Substitutions in a minibinder against a PH domain-containing protein from Lepidosauria

Target sequence: EGMLWKRGRDNGQYHPRKFLLSERDGCLKYFTKQDAKEPKINIKIDTLNATFQPVKIGNPNGLQITYIKDNKTRNIFLYHEDGKEMVDWFNSIRSVQFHYLKVAFPVASDNERSFLKEGYMEKTGPRQKEAFKKRWFTLDHRRLMYFKDPLDAFAKGEVFVGSEEHGYSVKQGLPPGTQGSFSWQYGITIITPDRNYLFTCETEGDQQDWIAAFSHVIGQPMTPREYAIEAYFKLRP

Starting binder: QSIHELMAEAYERPLSLLRDFLEHLIRGNAPEEAFEVMRSKARQIRAELLDIIAYVKAEGGKPEIIEALEKTARQIKALI

Folding the sequences together gives this model.
């Protein structure tokens, strides 16, 4: 909570008002006097937007709050002499907003998953010059996860498998000059817009089964949520 | 610390929040409409950021601050 200069409705003059951001209640409140018992306005955080408006407000630390009340758009125009204070208000408002977005979409259980395919393959590292290492793979729709051990709780890594239209493809074999471990000679190459992924299988049957699974996924058009998932994979450190 | 520097720091937080929200949706196997909510928020934040970039440029802000803001805008666009 804190004091902010708020533009008055009737005459355009700025007055100091007490503001309170309540994460518990999911609201932004302001009071006409510091010791007022009831807020003048109580704004639900999910109906508001806060934007810096230094030109419109005539102050470099000017913040406009737009919100909806009774199906009408309302505005509050604020400033503060200390830029860090206004940035802190801006960030606090955003943090509470995202908290409530996550509450609206709770984490769901995935206990009834069915994998398209799972099994051992060998994979080389990102530079493709590292030794091939045996991993347990699970393909669940467009997510290929790999583990050191089938009983590991956490995947060692993930690969997003997009559509052919988006630049993904699967080829039998490995690039020239590339070779799997001694008994793992049946290669698979996954081509993606960012890099290629190289795998080897122990038998030709395994190779063909994996190629069929990858081909099935690559052959499906991507949905809007799958584009967002792809973007998430590209932005991961 | 200048207001331009404070704004550049401030806009790193919404990008972090968008990434965190997207991770939450992915982990939760959320429906398409939840991802559309995320994209709508990302569009809104990016539009605000582009206005701030224009303001900083108009005031003759330091090139490195403008570059930081523009990088953030590109990263937010990737989520749209």
């Amino acid at each position: 909570e804190g004091m902010l200069w708020k533009r008055g409705r009737d005459n355009g003059q700025y007055h100091p008002r007490k503001f309170l951001l309540s994460e518990r209640d999911g609201c932004l409140k302001y009071f006409t006097k510091q010791d007022a018992k009831e807020p003048k306005i109580n704004i639900k955080i999910d109906t508001l937007n806060a934007t810096f408006q230094p030109v419109k407000i005539g102050n470099p630390n000017g913040l406009q709050i737009t919100y909806i009340k009774d199906n009408k758009t309302r505005n509050i125009f604020l400033y503060h002499e200390d830029g860090k204070e206004m940035v802190d208000w801006f960030n606090s408002i955003r943090s509470v907003q995202f908290h409530y977005l996550k509450v609206a979409f709770p984490v769901a259980s995935d206990n009834e998953r069915s994998f398209l395919k799972e099994g051992y393959m060998e994979k080389t590292g990102p530079r493709q010059k590292e030794a091939f290492k045996k991993r347990w793979f699970t393909l669940d729709h467009r997510r290929l996860m790999y583990f050191k051990d089938p009983l590991d709780a956490f995947a060692k890594g993930e690969v997003f498998v997009g559509s052919e239209e988006h630049g993904y493809s699967v080829k039998q074999g490995l690039p020239p000059g590339t070779q799997g471990s001694f008994s793992w000679q049946y290669g698979i190459t996954i081509i993606t817009p960012d890099r290629n992924y190289l795998f080897t299988c122990e038998t030709e049957g395994d190779q063909q089964d994996w190629i069929a699974a990858f081909s099935h996924v690559i052959g499906q058009p991507m949905t809007p949520r799958e584009y967002a998932i792809e973007a998430y994979f590209k932005l991961r450190p | 610390q200048s207001i331009h520097e404070l704004m550049a720091e401030a806009y790193e937080r919404p990008l972090s929040l968008l990434r965190d929200f997207l991770e939450h949706l992915i982990r939760g196997n959320a429906p398409e409409e939840a991802f559309e909510v995320m994209r709508s928020k990302a569009r809104q934040i990016r539009a605000e950021l582009l206005d701030i970039i224009a303001y900083v440029k108009a005031e003759g802000g330091k090139p490195e601050i403008i570059e930081a803001l523009e990088k953030t805008a590109r990263q937010i666009k990737a989520l749209i």

All structures and binding changes here are computed predictions, not measurements.

1. Is the A10L variant an improvement over the starting design, the initial baseline? Prediction: No, it is on par, and the baseline stands. Ala10, in the binder's first helix, rests against the target's Val87 and Phe90. Leucine keeps both and reaches target Phe52, but binder Met7 loses that same ring, so the extra bulk may simply trade one hydrophobic contact for another.

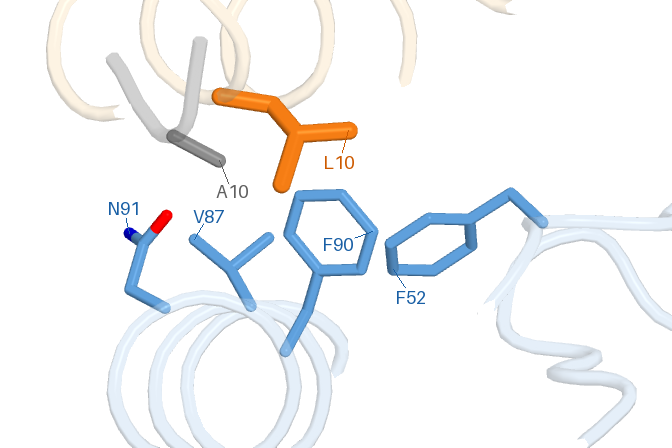
A10L beside target Phe52, Val87, Phe90 and Asn91, with the old side chain gray, the new one orange and target residues blue. Here and below, any dashes link polar atoms that lie close in one sampled model; the text follows the consensus of the predictions, so the two can differ.

2. Will V37F let the binder engage the target more strongly? Prediction: No, less strongly, so valine stays. Val37, in the second helix, only grazes the target's Leu101 and Phe105. Phenylalanine settles against Leu101, but binder Asp20 loses its salt bridge to target Lys102, and binder Leu17 leaves target Ser95. The large ring probably nudges the neighboring helix out of position.

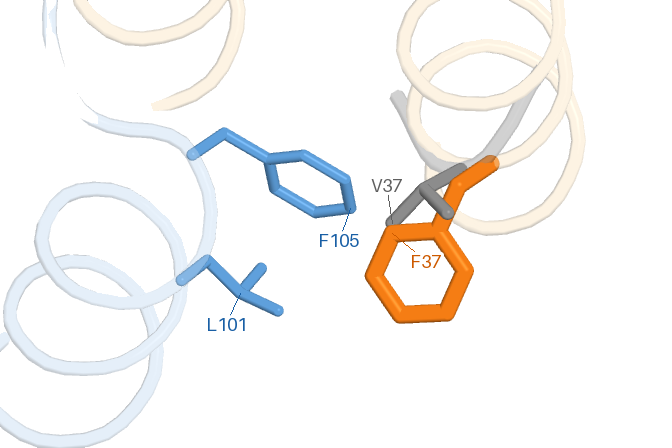
V37F with target Leu101 and Phe105.

3. Does Y11D give the target a stronger partner than the baseline? Prediction: No, a far weaker one, and it is dropped. Tyr11, in the first helix, lies against the target's Phe90. With aspartate, the binder has no reliably modelled placement. A short, charged side chain is likely a poor substitute on this aromatic surface, where it would be costly to shield from water.

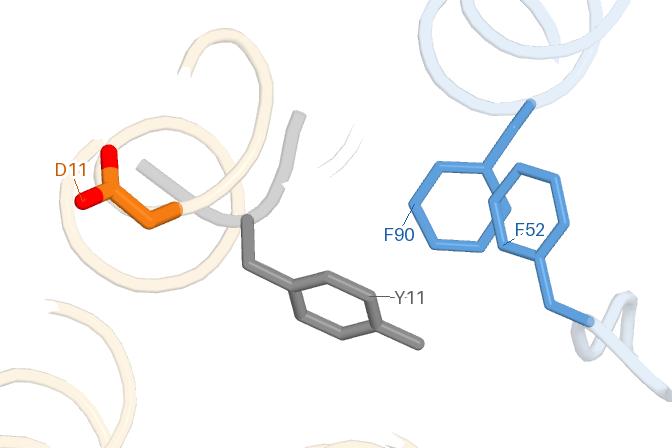
Y11D laid onto the baseline's pose, with target Phe52 and Phe90.

4. Does F21Q strengthen the binder's hold on the target? Prediction: No, binding gets much weaker, so phenylalanine stays. Phe21, midway along the first helix, nestles among the target's Phe98, Leu101, Lys102 and Phe105. The glutamine variant yields no dependable complex, suggesting that a polar amide cannot replace the ring in this largely hydrophobic patch.

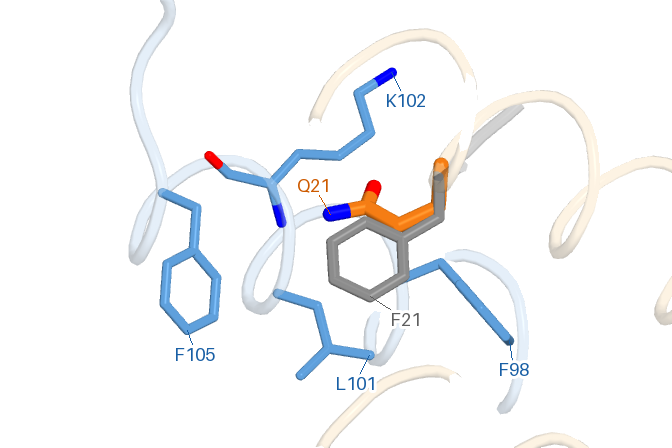
F21Q laid onto the baseline's pose, with target Phe98, Leu101, Lys102 and Phe105.

5. Does L22F improve, impair or maintain binding? Prediction: It likely maintains it, and the baseline is unchanged. Leu22, in the first helix, touches Tyr232 in a helix near the target's C-terminus. Phenylalanine adds target Ala228 and Ile229, just as binder Phe35 gives up both. The new ring seems to take over surface that was already covered.

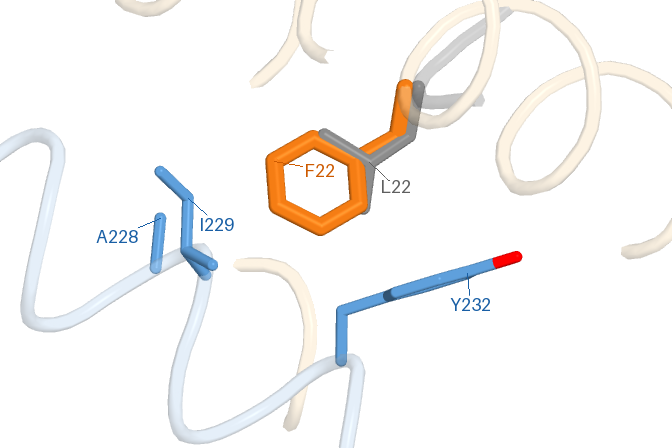
L22F with target Ala228, Ile229 and Tyr232.

6. How does Y11M change binding to the target? Prediction: It leaves binding as is, and tyrosine is retained. Methionine meets the target's Phe90 as tyrosine does, while binder Met7 and Ala10 pick up target Pro54 and Phe52, respectively. Set beside Y11D, this suggests that position 11 needs nonpolar bulk but can do without a ring or hydroxyl.

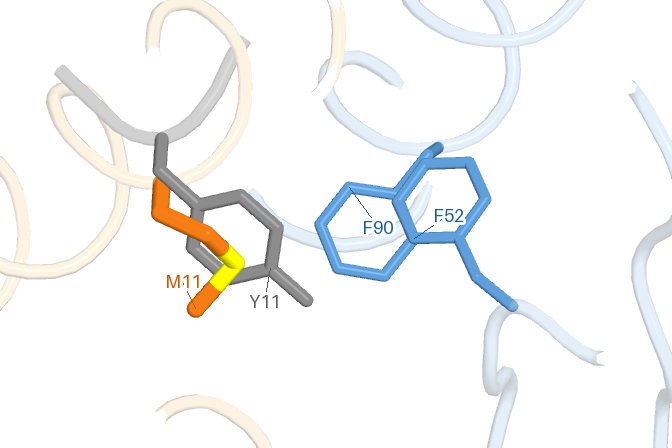
Y11M with target Phe52 and Phe90.

7. Is the R27V variant an improvement over the baseline? Prediction: No, it is on par and is not kept. Arg27, at the end of the first helix, brushes Val107 and Ala108 in a target loop. The variant makes a backbone hydrogen bond from this position to target Arg113. Such a bond needs no particular side chain, and the arginine appears to contribute little.

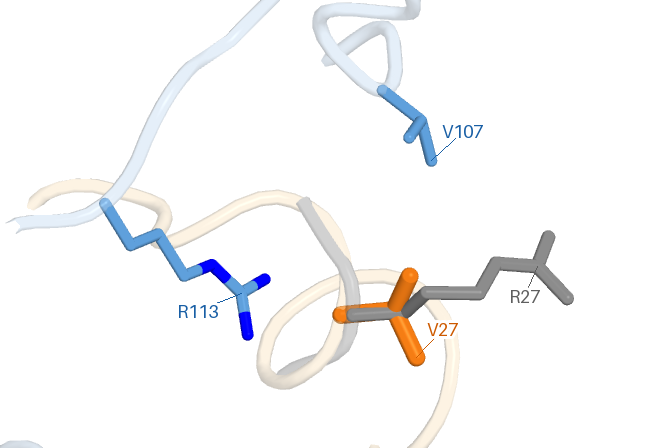
R27V with target Val107 and Arg113.

8. Will E32A let the binder engage the target more strongly? Prediction: No, about as strongly, so the baseline holds. Glu32, early in the second helix, hydrogen-bonds to the target's Thr223 and the backbone of Arg225, and leans on Pro224 and Arg225. Alanine makes no lasting contact. The glutamate's bonds may be worth little because water can satisfy the same polar groups.

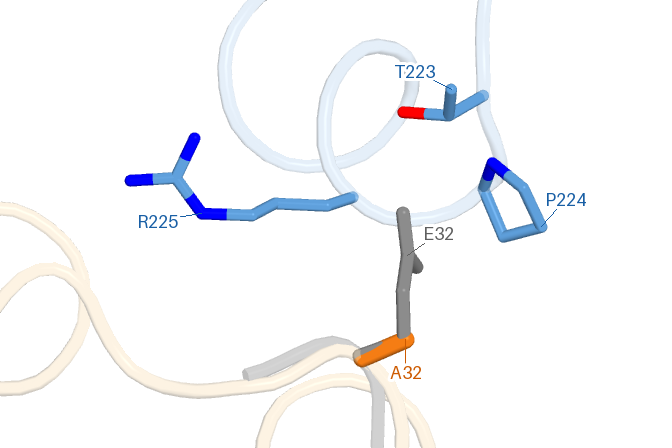
E32A with target Thr223, Pro224 and Arg225.

9. Would H24I give the target a stronger partner? Prediction: No, a much weaker one, and histidine stays. His24, in the first helix, hydrogen-bonds to the backbone of the target's Lys102 and Phe105, and fits against both as well as Pro106 and Val107. With isoleucine, the binder's position becomes uncertain. Its branched side chain cannot make those bonds, and probably also fits poorly where the flat ring sits.

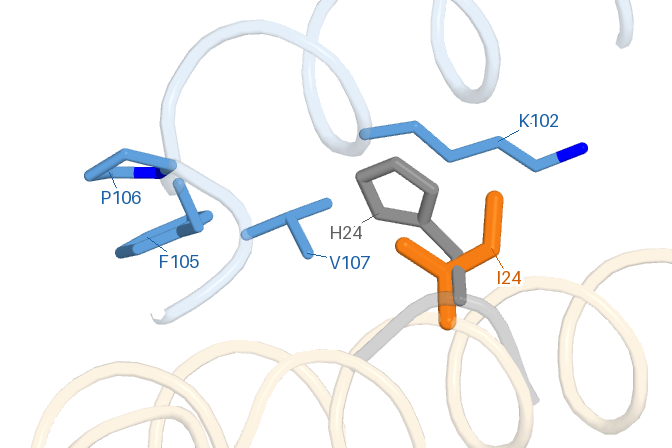
H24I laid onto the baseline's pose, with target Lys102, Phe105, Pro106 and Val107.

10. Does Y55F strengthen the binder's hold on the target? Prediction: No, binding stays roughly where it was, as does the baseline. Tyr55, late in the second helix, covers the target's Pro54 and Val55. Phenylalanine keeps Pro54 but loses Val55, so the hydroxyl and that extra reach seem dispensable.

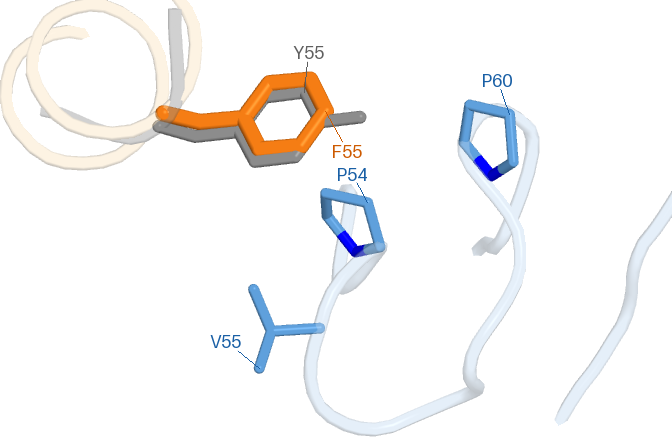
Y55F with target Pro54, Val55 and Pro60.

11. Does I3M improve, impair or maintain binding? Prediction: It likely improves it, and this variant becomes the baseline. Ile3, at the start of the first helix, touches Pro60 in a target loop. Methionine instead reaches the target's Phe52, Asn61 and Gly83. Its longer, flexible, unbranched chain plausibly fits into space between strand, loop and helix that isoleucine cannot fill. Binder Lys41 also moves away from the like charge of target Arg94, which may help.

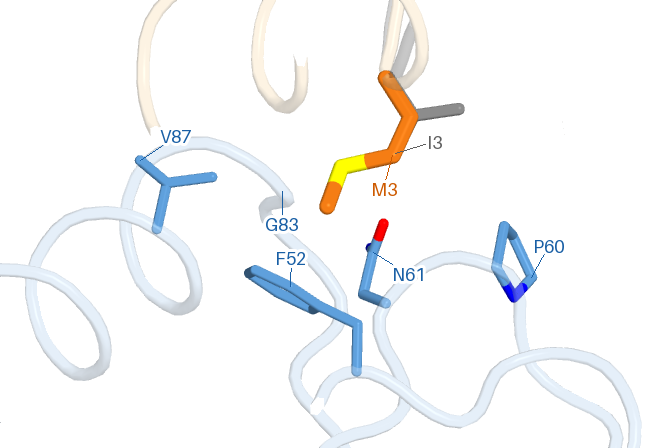
I3M with target Phe52, Pro60, Asn61, Gly83 and Val87.

12. How does P14A change binding relative to the baseline, which now carries Met3? Prediction: It boosts binding greatly, and Ala14 joins Met3 in the baseline. Pro14, within the first helix, contacts the target's Phe90, whereas alanine only skims target Arg94, so local contacts do not explain the gain. Proline lacks the amide hydrogen that helical hydrogen bonding requires, and removing it may let the helix lie more favorably. Consistent with a shift, target Val87 gains binder Met3 and Leu6 while losing Ala10, and binder Asn29 reaches target Arg113.

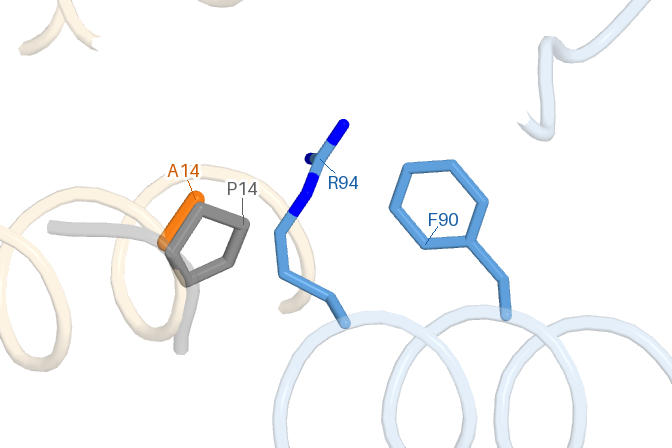
P14A with target Phe90 and Arg94.

13. Is the E23D variant an improvement over this baseline? Prediction: No, it is on par, and glutamate is retained. Glu23, in the first helix, sits against the target's Tyr232 and hydrogen-bonds to it. Aspartate does both despite being one carbon shorter, so either acid appears to serve.

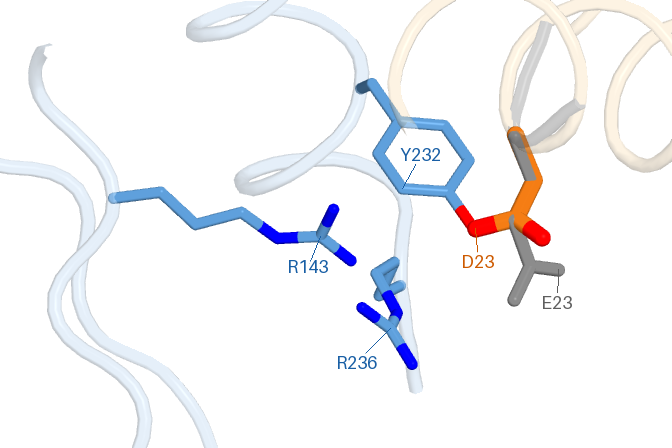
E23D with target Arg143, Tyr232 and Arg236.

14. Will E48L let the binder engage the target more strongly? Prediction: No, far less strongly, and it is discarded. Glu48, in the second helix, rests on the target's Thr51 and forms a salt bridge with its Arg94. The leucine variant finds no convincing docked arrangement. Leucine presumably leaves the arginine without a countercharge where the binder partly covers it.

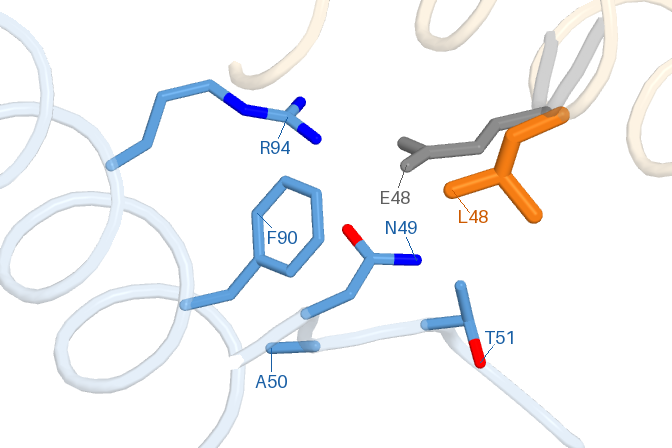
E48L laid onto the baseline's pose, with target Asn49, Ala50, Thr51, Phe90 and Arg94.

15. Does L17F give the target a stronger partner than the baseline? Prediction: No, an equivalent one, so leucine stays. Leu17, in the first helix, lies along the target's Arg94 and Phe98. Phenylalanine keeps both and adds target Ser95, while binder His24 and Asn29 slip off target Pro106 and Arg113, respectively. The ring is accommodated, but leucine seems to supply enough nonpolar surface already.

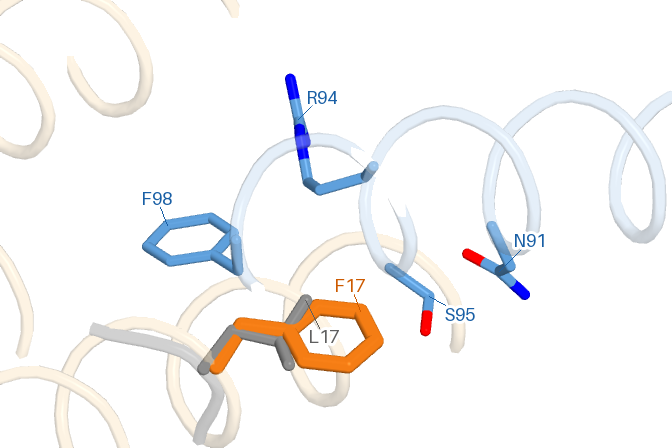
L17F with target Asn91, Arg94, Ser95 and Phe98.

16. Does E32S strengthen the binder's hold on the target? Prediction: No, binding stays about the same, and the baseline is unchanged. In this baseline, binder Glu32 simply leans on the target's Arg225, which the shorter serine hardly reaches. Together with E32A, this suggests that the interface depends little on this side chain.

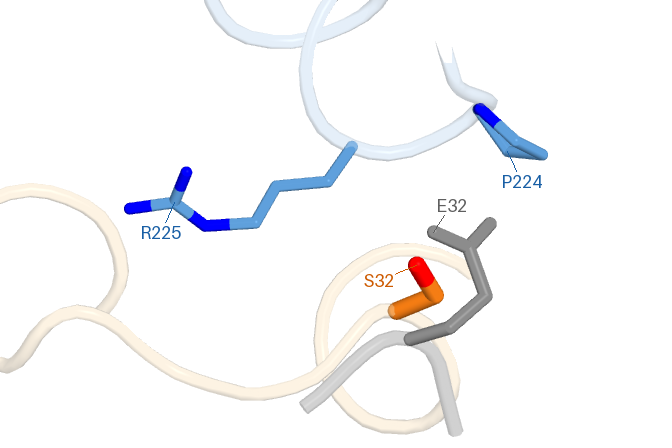
E32S with target Pro224 and Arg225.

The best design overall carries I3M and P14A. It is predicted to bind far better than the starting design, with a confidently modelled interface.

Final binder: QSMHELMAEAYERALSLLRDFLEHLIRGNAPEEAFEVMRSKARQIRAELLDIIAYVKAEGGKPEIIEALEKTARQIKALI

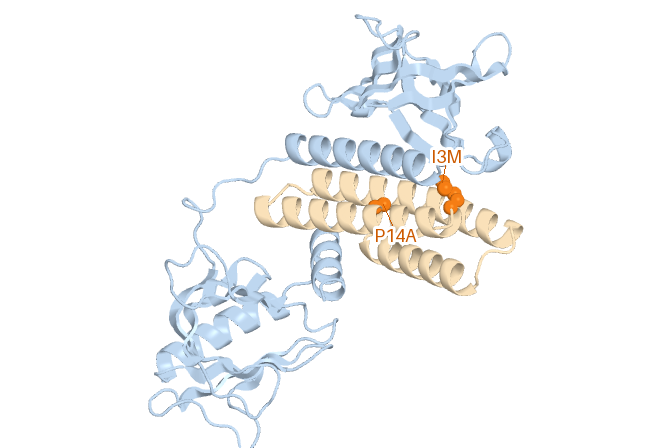
The final complex, with the target pale blue, the binder pale orange and the side chains that differ from the start as orange spheres.

For this target, the predictions favor a binder whose first helix lays nonpolar side chains along the target helix bearing Val87, Phe90 and Phe98. Binder position 21 suits an aromatic ring, set among target Phe98, Leu101, Lys102 and Phe105. Position 11 needs nonpolar bulk against target Phe90, from either tyrosine or methionine. Methionine is favored over isoleucine at position 3, near target Phe52, and alanine strongly over proline at position 14. Two polar binder residues also appear to carry the interface: His24, bonding to the target backbone at Lys102 and Phe105, and Glu48, pairing with target Arg94.

The predictions argue against aspartate at binder position 11, glutamine at 21, aliphatic replacements for His24 or Glu48, and a bulky ring at 37. Larger hydrophobic side chains at 10, 17 and 22 bring no expected gain, and positions 23, 27, 32 and 55 tolerate the substitutions tried.